Student: A methionine on a helix of our target, small ribosomal subunit protein uS10, lies right against the starting minibinder.

The target sequence is: MEAKIRIELVSTNYKSLERVCEEIKEVARKSGVNIIGPIPLPTKRLKITTRKSPCGEGGKTWDRWELRIHKRIIDIPSPDERFMRRIMSITIPEDVRIAVRLP

The starting binder is: GEEELEAEIERLQRLMRRLAKENGFPVTITREPDDDDDDDDDDVSYLYVVSWNQNGKKLSEEVIDTFLRYLFKMMRSIQLLKEARRARRRQ

Predicted complex (target, then binder):
Amino acid sequence: MEAKIRIELVSTNYKSLERVCEEIKEVARKSGVNIIGPIPLPTKRLKITTRKSPCGEGGKTWDRWELRIHKRIIDIPSPDERFMRRIMSITIPEDVRIAVRLP
Amino acid sequence: GEEELEAEIERLQRLMRRLAKENGFPVTITREPDDDDDDDDDDVSYLYVVSWNQNGKKLSEEVIDTFLRYLFKMMRSIQLLKEARRARRRQ
């Protein structure tokens, strides 16, 4: 039975996301750990519509907000705690979230 | 058996949430249906997703080590639970 881990990196800032992905690739290279990815996933777009007027005037005037959520996945076929420790030791900006999918 | 493994998984989730709260990095642990388990026999497989934000902090090595110990124990318990369920079905 495989002990594979999938890491998902999620951010609204693509530059921060790319930097973290590159750091993870470098840690994997230095540690000799085989990884698959980072694989870009389709950008999720969240649409938020609010009224511009605090009083509700101007009937057709709407603020439309689009939040773009960038995702990357990294598959680690043979994860170990030392490798994951090095990943968590990276200074990760607050606009990047880490998710680990446990098999 | 299976109930003990399920209880261990729940215990580890509580430990991870407590550690994260004490150290200021919020953790979310969710359970999602397994996309790769197309199952017609009513046994539902779930994937656990452990998600956190480090909030730009550099976590101490001790906190990281403890968190990862819980995470890997949880992963092992999930794997053992899946193996026990498969063995039961083959009997």

How do they fit together around that methionine?

Tutor: That is target M88, touched by binder W52, I64, F67 and L68. The binder's second strand pairs with the target's last strand, along I98, V100 and L102. Its second helix runs from target M88 and R85 toward the target's two chain ends. All structures and binding outcomes here are computer predictions, not measurements. Each variant is compared with the baseline, the best design so far.

Student: What does F72L do in the binder's second helix?

Tutor: It is predicted to impair binding. F72 lies against target I5, P79, D80, E81 and M84, while leucine reaches only E81. The smaller side chain probably cannot span the patch that the ring covers.

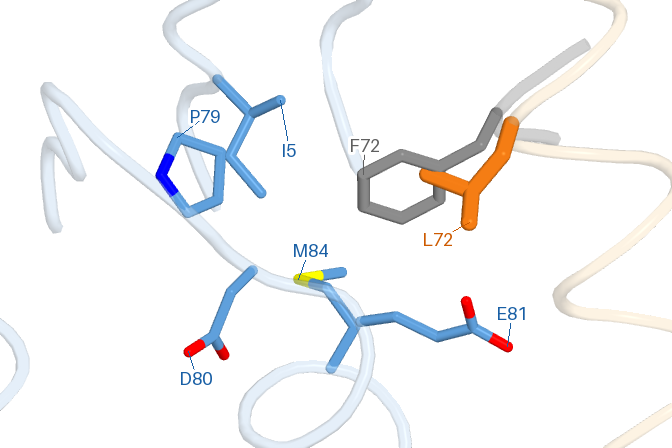
Binder edit F72L, with the old side chain gray, the new one orange, and target I5, P79, D80, E81 and M84 blue. Here and below, any dashes link polar atoms that lie close in one sampled model; a bond that most other predictions lack is treated as absent in the text.

Student: What about W52M/N55G, in the second strand and the following loop?

Tutor: The pair is predicted to impair binding. Methionine keeps tryptophan's contacts with target M88 and I98 but loses V100, and binder S51 lets go of target R97 and A99. Position 55 only grazes the target either way. This variant alone cannot separate the edits.

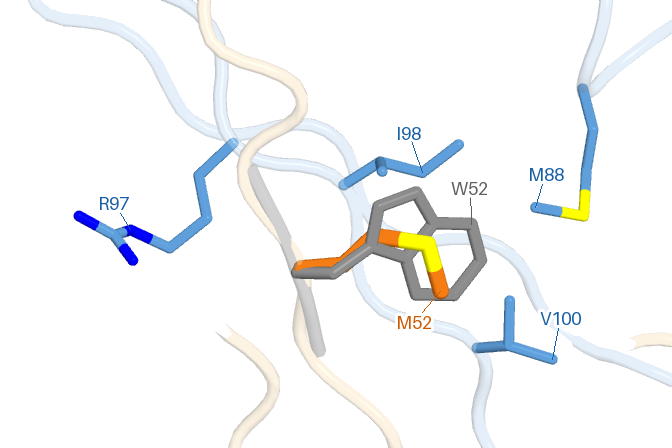
Binder edit W52M beside target M88, R97, I98 and V100.

Student: And L59Y, further along that loop?

Tutor: Predicted binding is impaired. Leucine brushes target M88, whereas tyrosine finds no lasting contact. Binder E61 gains a salt bridge with target R85, so the contacts do not readily explain the decline.

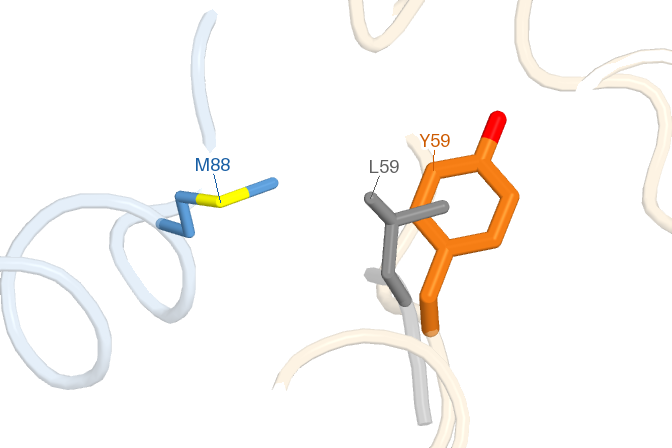
Binder edit L59Y near target M88.

Student: How does L71Y fare in the second helix?

Tutor: It is predicted to impair binding severely. L71 rests against target L102, and with tyrosine the binder cannot be placed reliably, so there are no new contacts to read. A larger ring with a polar hydroxyl may not fit this nonpolar spot.

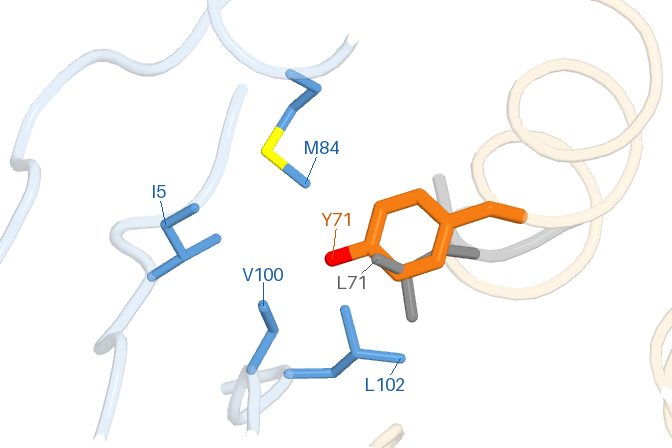
Binder edit L71Y among target I5, M84, V100 and L102.

Student: What if E83R reverses a charge late in that helix?

Tutor: Predicted binding is essentially unchanged, and the baseline stays. Glutamate leans on target M1, which arginine only skims, and a salt bridge appears between binder E61 and target R85. The charge at this edge seems to matter little.

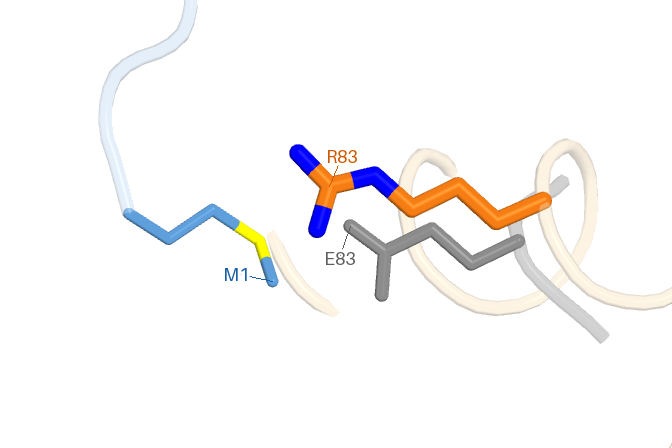
Binder edit E83R near target M1.

Student: What does W52M do alone?

Tutor: It is predicted to impair binding by itself. Methionine keeps the packing and backbone hydrogen bond with target I98 but loses M88 and V100, and binder S51 again loses its bond to target R97. Tryptophan's broad ring apparently bridges the target's helix and strand better than a slim, flexible chain.

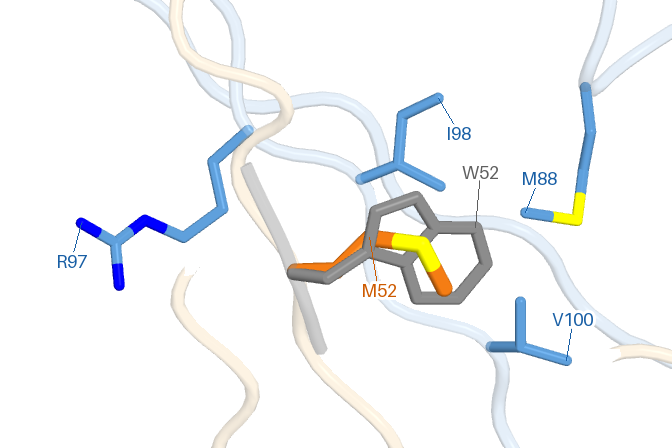
Binder edit W52M with target M88, R97, I98 and V100.

Student: And K82R/E83Q, toward the helix's end?

Tutor: Predicted binding holds about level, so neither edit is kept. Arginine donates a hydrogen bond to the backbone of target P103, just as lysine does. Glutamine gives up target M1, which again suggests that this contact contributes little.

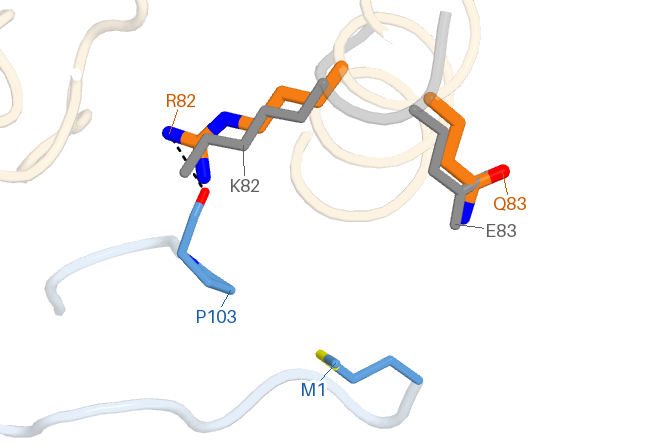
Binder edits K82R/E83Q beside target M1 and P103.

Student: What happens with M75H, in the same helix?

Tutor: It is predicted to improve binding and becomes the baseline. Methionine lies against target I5 and P103; histidine instead meets A3 and L102 and hydrogen bonds to the P103 backbone. Binder Q79 also gains a bond to that backbone as K82 loses its own, and target L102 trades contact with binder Y48 and M74 for L47. A ring that can both pack and hydrogen bond plausibly suits the place where the target's chain ends meet.

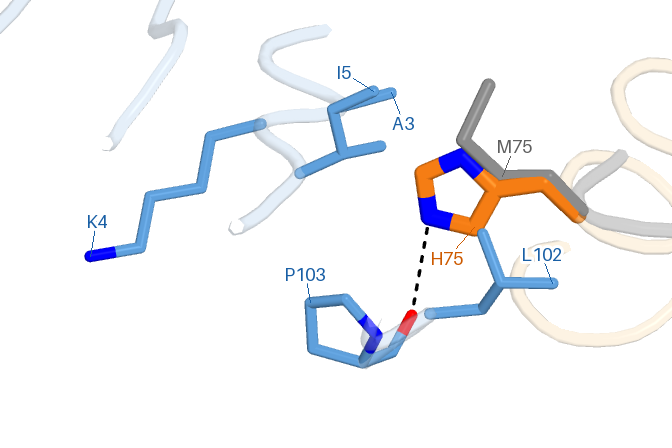
Binder edit M75H among target A3, K4, I5, L102 and P103.

Student: What about I64W, early in that helix?

Tutor: The prediction is a large impairment of binding. Isoleucine touches target R85, M88 and S89 in this baseline. Tryptophan retains only M88, and binder F67 loses its own contact with that methionine. The extra bulk probably disturbs the fit between the helices.

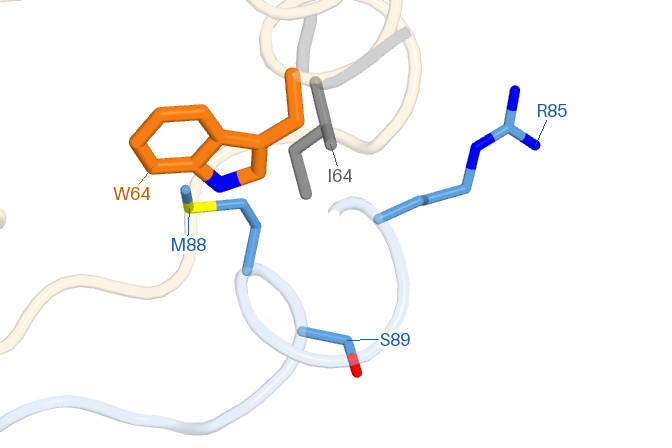
Binder edit I64W beside target R85, M88 and S89.

Student: F72Y adds a hydroxyl to the ring. What follows?

Tutor: It is predicted to impair binding. Tyrosine keeps target E81 and reaches M1 but leaves P79, D80 and M84, while binder H75 loses target A3. Accommodating the hydroxyl may shift the ring off its patch, so being aromatic does not seem sufficient.

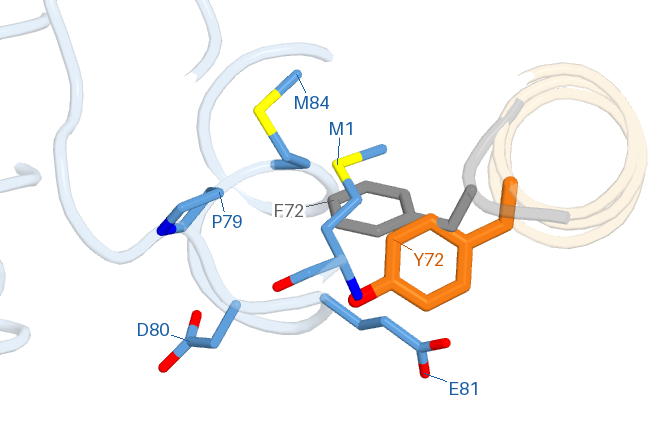
Binder edit F72Y with target M1, P79, D80, E81 and M84.

Student: And Y48R/L68R, one in the strand and one in the helix?

Tutor: Together they are predicted to impair binding greatly. In the baseline, Y48 pairs its backbone with target L102, and L68 nestles against target M84, R85 and M88. The variant has no trustworthy bound arrangement. Burying a positive charge beside target R85 is a plausible cause, though neither edit is isolated.

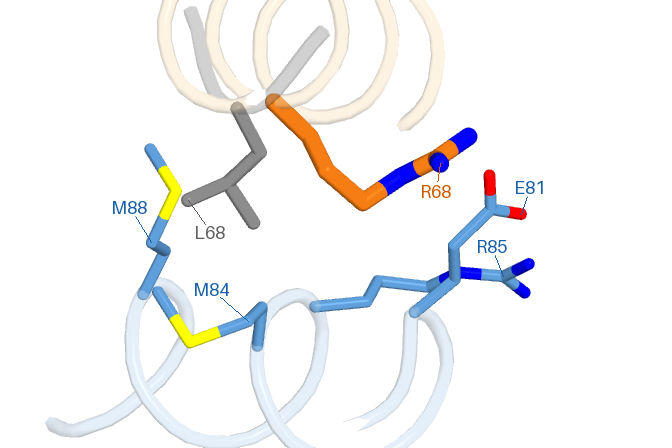
Binder edit L68R among target E81, M84, R85 and M88.

Student: What does N53D do, just past the strand?

Tutor: This edit is predicted to impair binding. Asparagine sits against target E94 and hydrogen bonds to its backbone, whereas aspartate hardly reaches it. Aspartate lacks the amide's hydrogen bond donor and brings a negative charge near a glutamate; either could explain the loss.

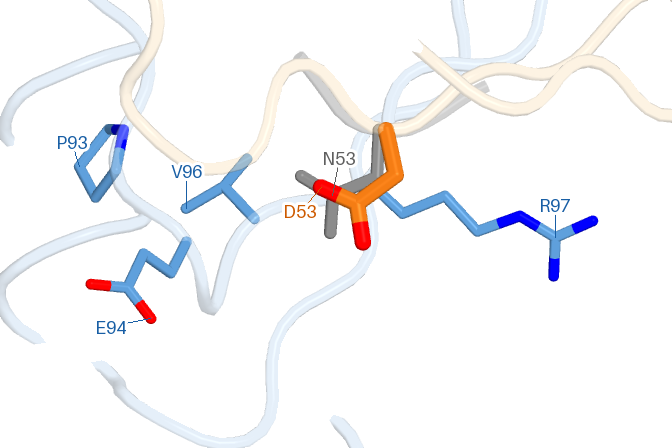
Binder edit N53D near target P93, E94, V96 and R97.

Student: How about F72M?

Tutor: Predicted binding is impaired here too. Methionine makes no persistent contact where the ring covers target P79, D80, E81 and M84. Taken with leucine and tyrosine, this suggests that the patch prefers a flat, wholly nonpolar ring.

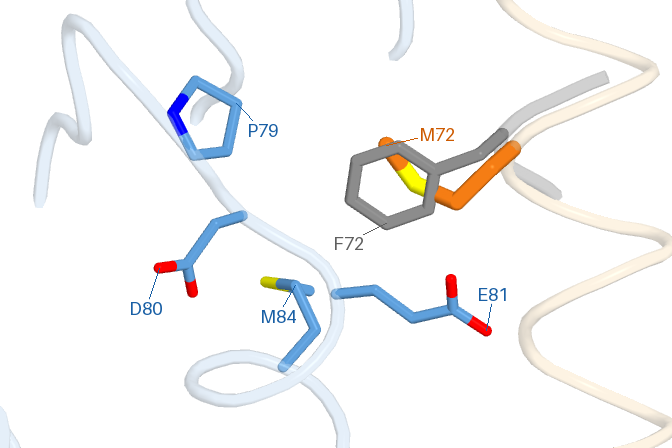
Binder edit F72M beside target P79, D80, E81 and M84.

Student: What comes of Y48R/N53W?

Tutor: The combination is predicted to impair binding. R48 preserves the backbone bond to target L102. W53 spreads over target E94, D95, V96 and R97 but lacks asparagine's hydrogen bond to E94. As with N53D, that missing bond may matter, although Y48R could share the responsibility.

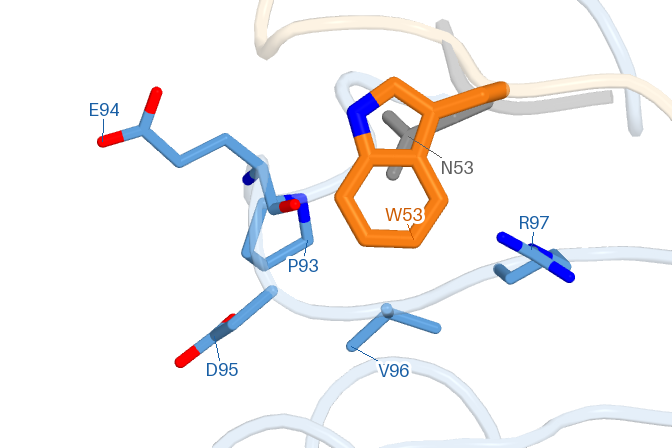
Binder edit N53W with target P93, E94, D95, V96 and R97.

Student: And N55G/Q79R, in the loop and the helix?

Tutor: This variant is predicted to improve binding, and both edits enter the baseline. G55 lightly brushes target I92 as well as E94. R79 keeps glutamine's contact with target A3 but, in this structure, not its bond to the P103 backbone. The contacts offer no clear explanation. Glycine might ease the loop's turn, or arginine might complement the target's terminal carboxylate, but neither can be credited alone.

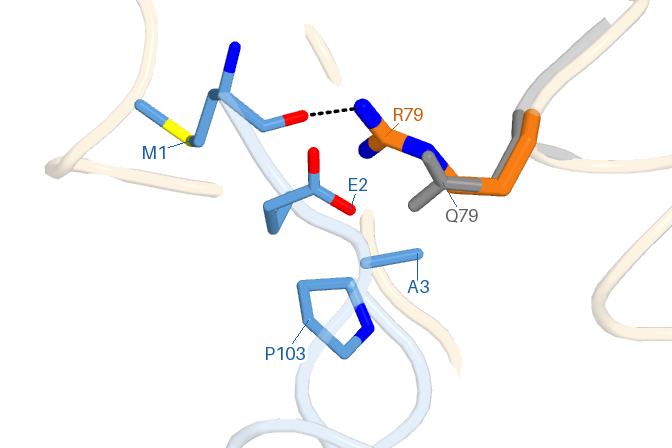
Binder edit Q79R near target M1, E2, A3 and P103.

Student: What does M74L do in the helix?

Tutor: It is predicted to improve binding and is carried forward. M74 has no stable target contact in the baseline, while leucine settles against target L102. Its branched, less flexible side chain probably offers that nonpolar residue a better defined surface.

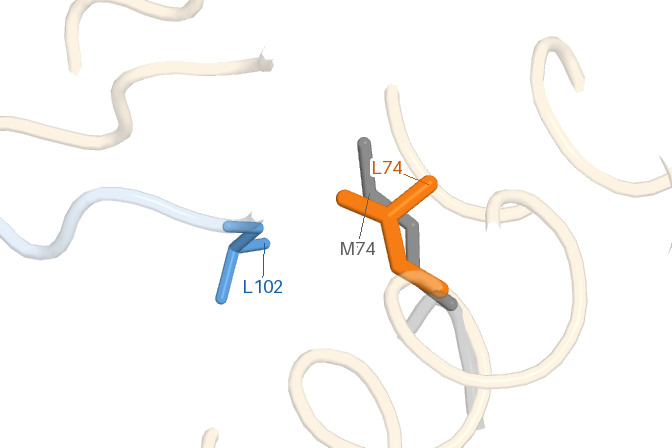
Binder edit M74L beside target L102.

Student: And I78L, one turn further on?

Tutor: That edit is predicted to impair binding. Leucine gains a contact with target L102, where isoleucine has nothing steady, so the contacts do not account for the result. Touching more of the target is not always a benefit.

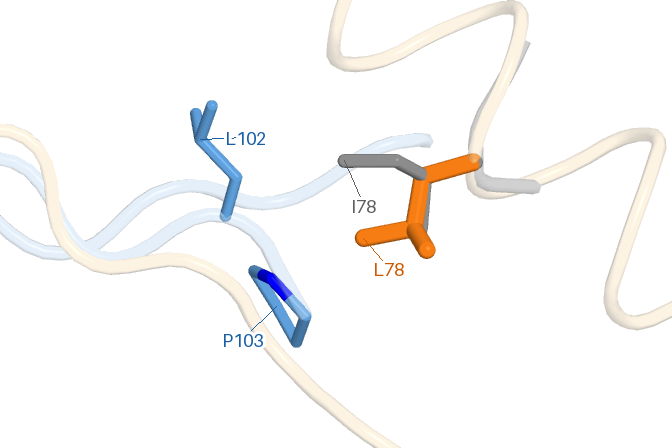
Binder edit I78L near target L102 and P103.

Student: What about K58L, back in the loop?

Tutor: It leaves predicted binding much the same and is not kept. Lysine skims target S89 and T91, while leucine rests on T91. A small contact at this polar rim appears to add little.

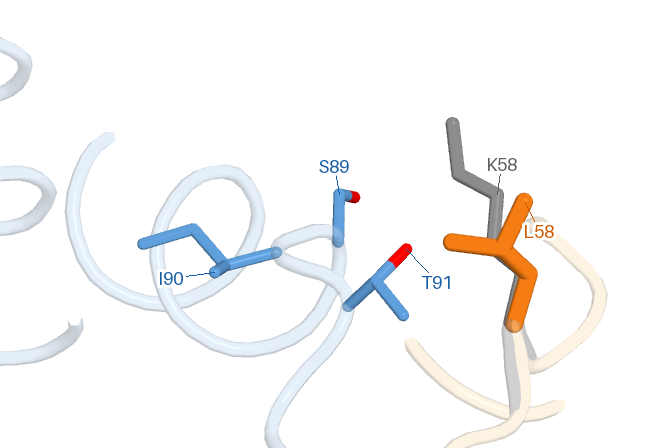
Binder edit K58L with target S89, I90 and T91.

Student: How does K57T/L74M fare?

Tutor: It is predicted to impair binding, so the baseline stands. In the loop, threonine loses lysine's faint contact with target T91. Methionine at 74 loses target L102, and binder R79 loses a bond to the target P103 backbone that it makes in the current baseline. The earlier M74L result points toward the reversal at 74, though K57T may contribute.

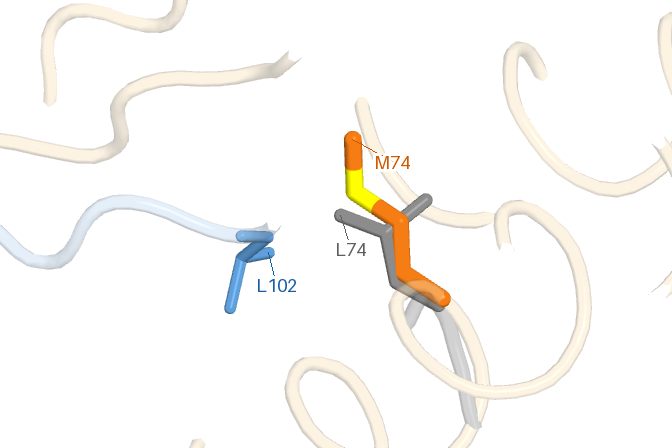
Binder edit L74M beside target L102.

Student: Which design is best overall?

Tutor: The one carrying N55G/M74L/M75H/Q79R, which together are predicted to improve binding greatly over the start, with a confidently modelled interface.

Its sequence is: GEEELEAEIERLQRLMRRLAKENGFPVTITREPDDDDDDDDDDVSYLYVVSWNQGGKKLSEEVIDTFLRYLFKLHRSIRLLKEARRARRRQ

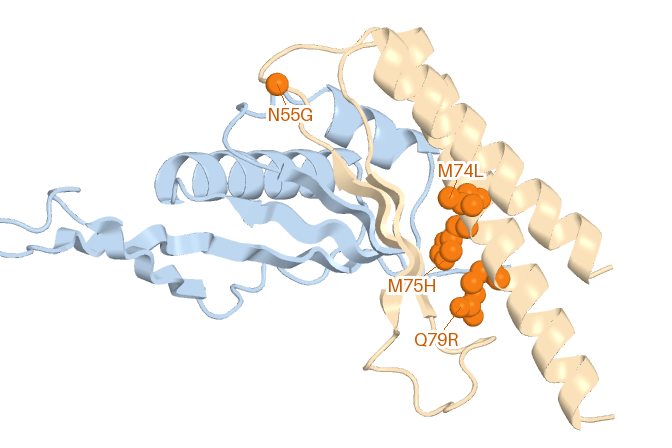
The whole final complex, with the target pale blue, the binder pale orange and the side chains that differ from the start as orange spheres.

Student: So what does this target want from a binder?

Tutor: The predictions favor a paired strand beside a closely fitted helix. Binder positions 48, 50 and 52 make backbone hydrogen bonds with target L102, V100 and I98, and tryptophan at 52 reaches across to target M88. In the loop, they favor asparagine at 53, whose neutral amide bonds to the target E94 backbone.

Along the helix, they favor aliphatic side chains at 64 and 68 against target R85 and M88, phenylalanine at 72 over target P79, D80, E81 and M84, and leucines at 71 and 74 against target L102. Histidine at 75 supplies both packing and a hydrogen bond at target P103. Glycine at 55 and arginine at 79 are favored as a pair. Salt bridges from binder E32 to target R101 and binder D65 to target R85 persist, though no variant tests them.

The predictions argue against large rings at 64 or 71, slimmer side chains at 52 or 72, tyrosine at 59 or 72, aspartate at 53, leucine at 78 and, less certainly, arginine at 68. Binder positions 58, 82 and 83 tolerate the edits tried, with no clear gain in predicted binding.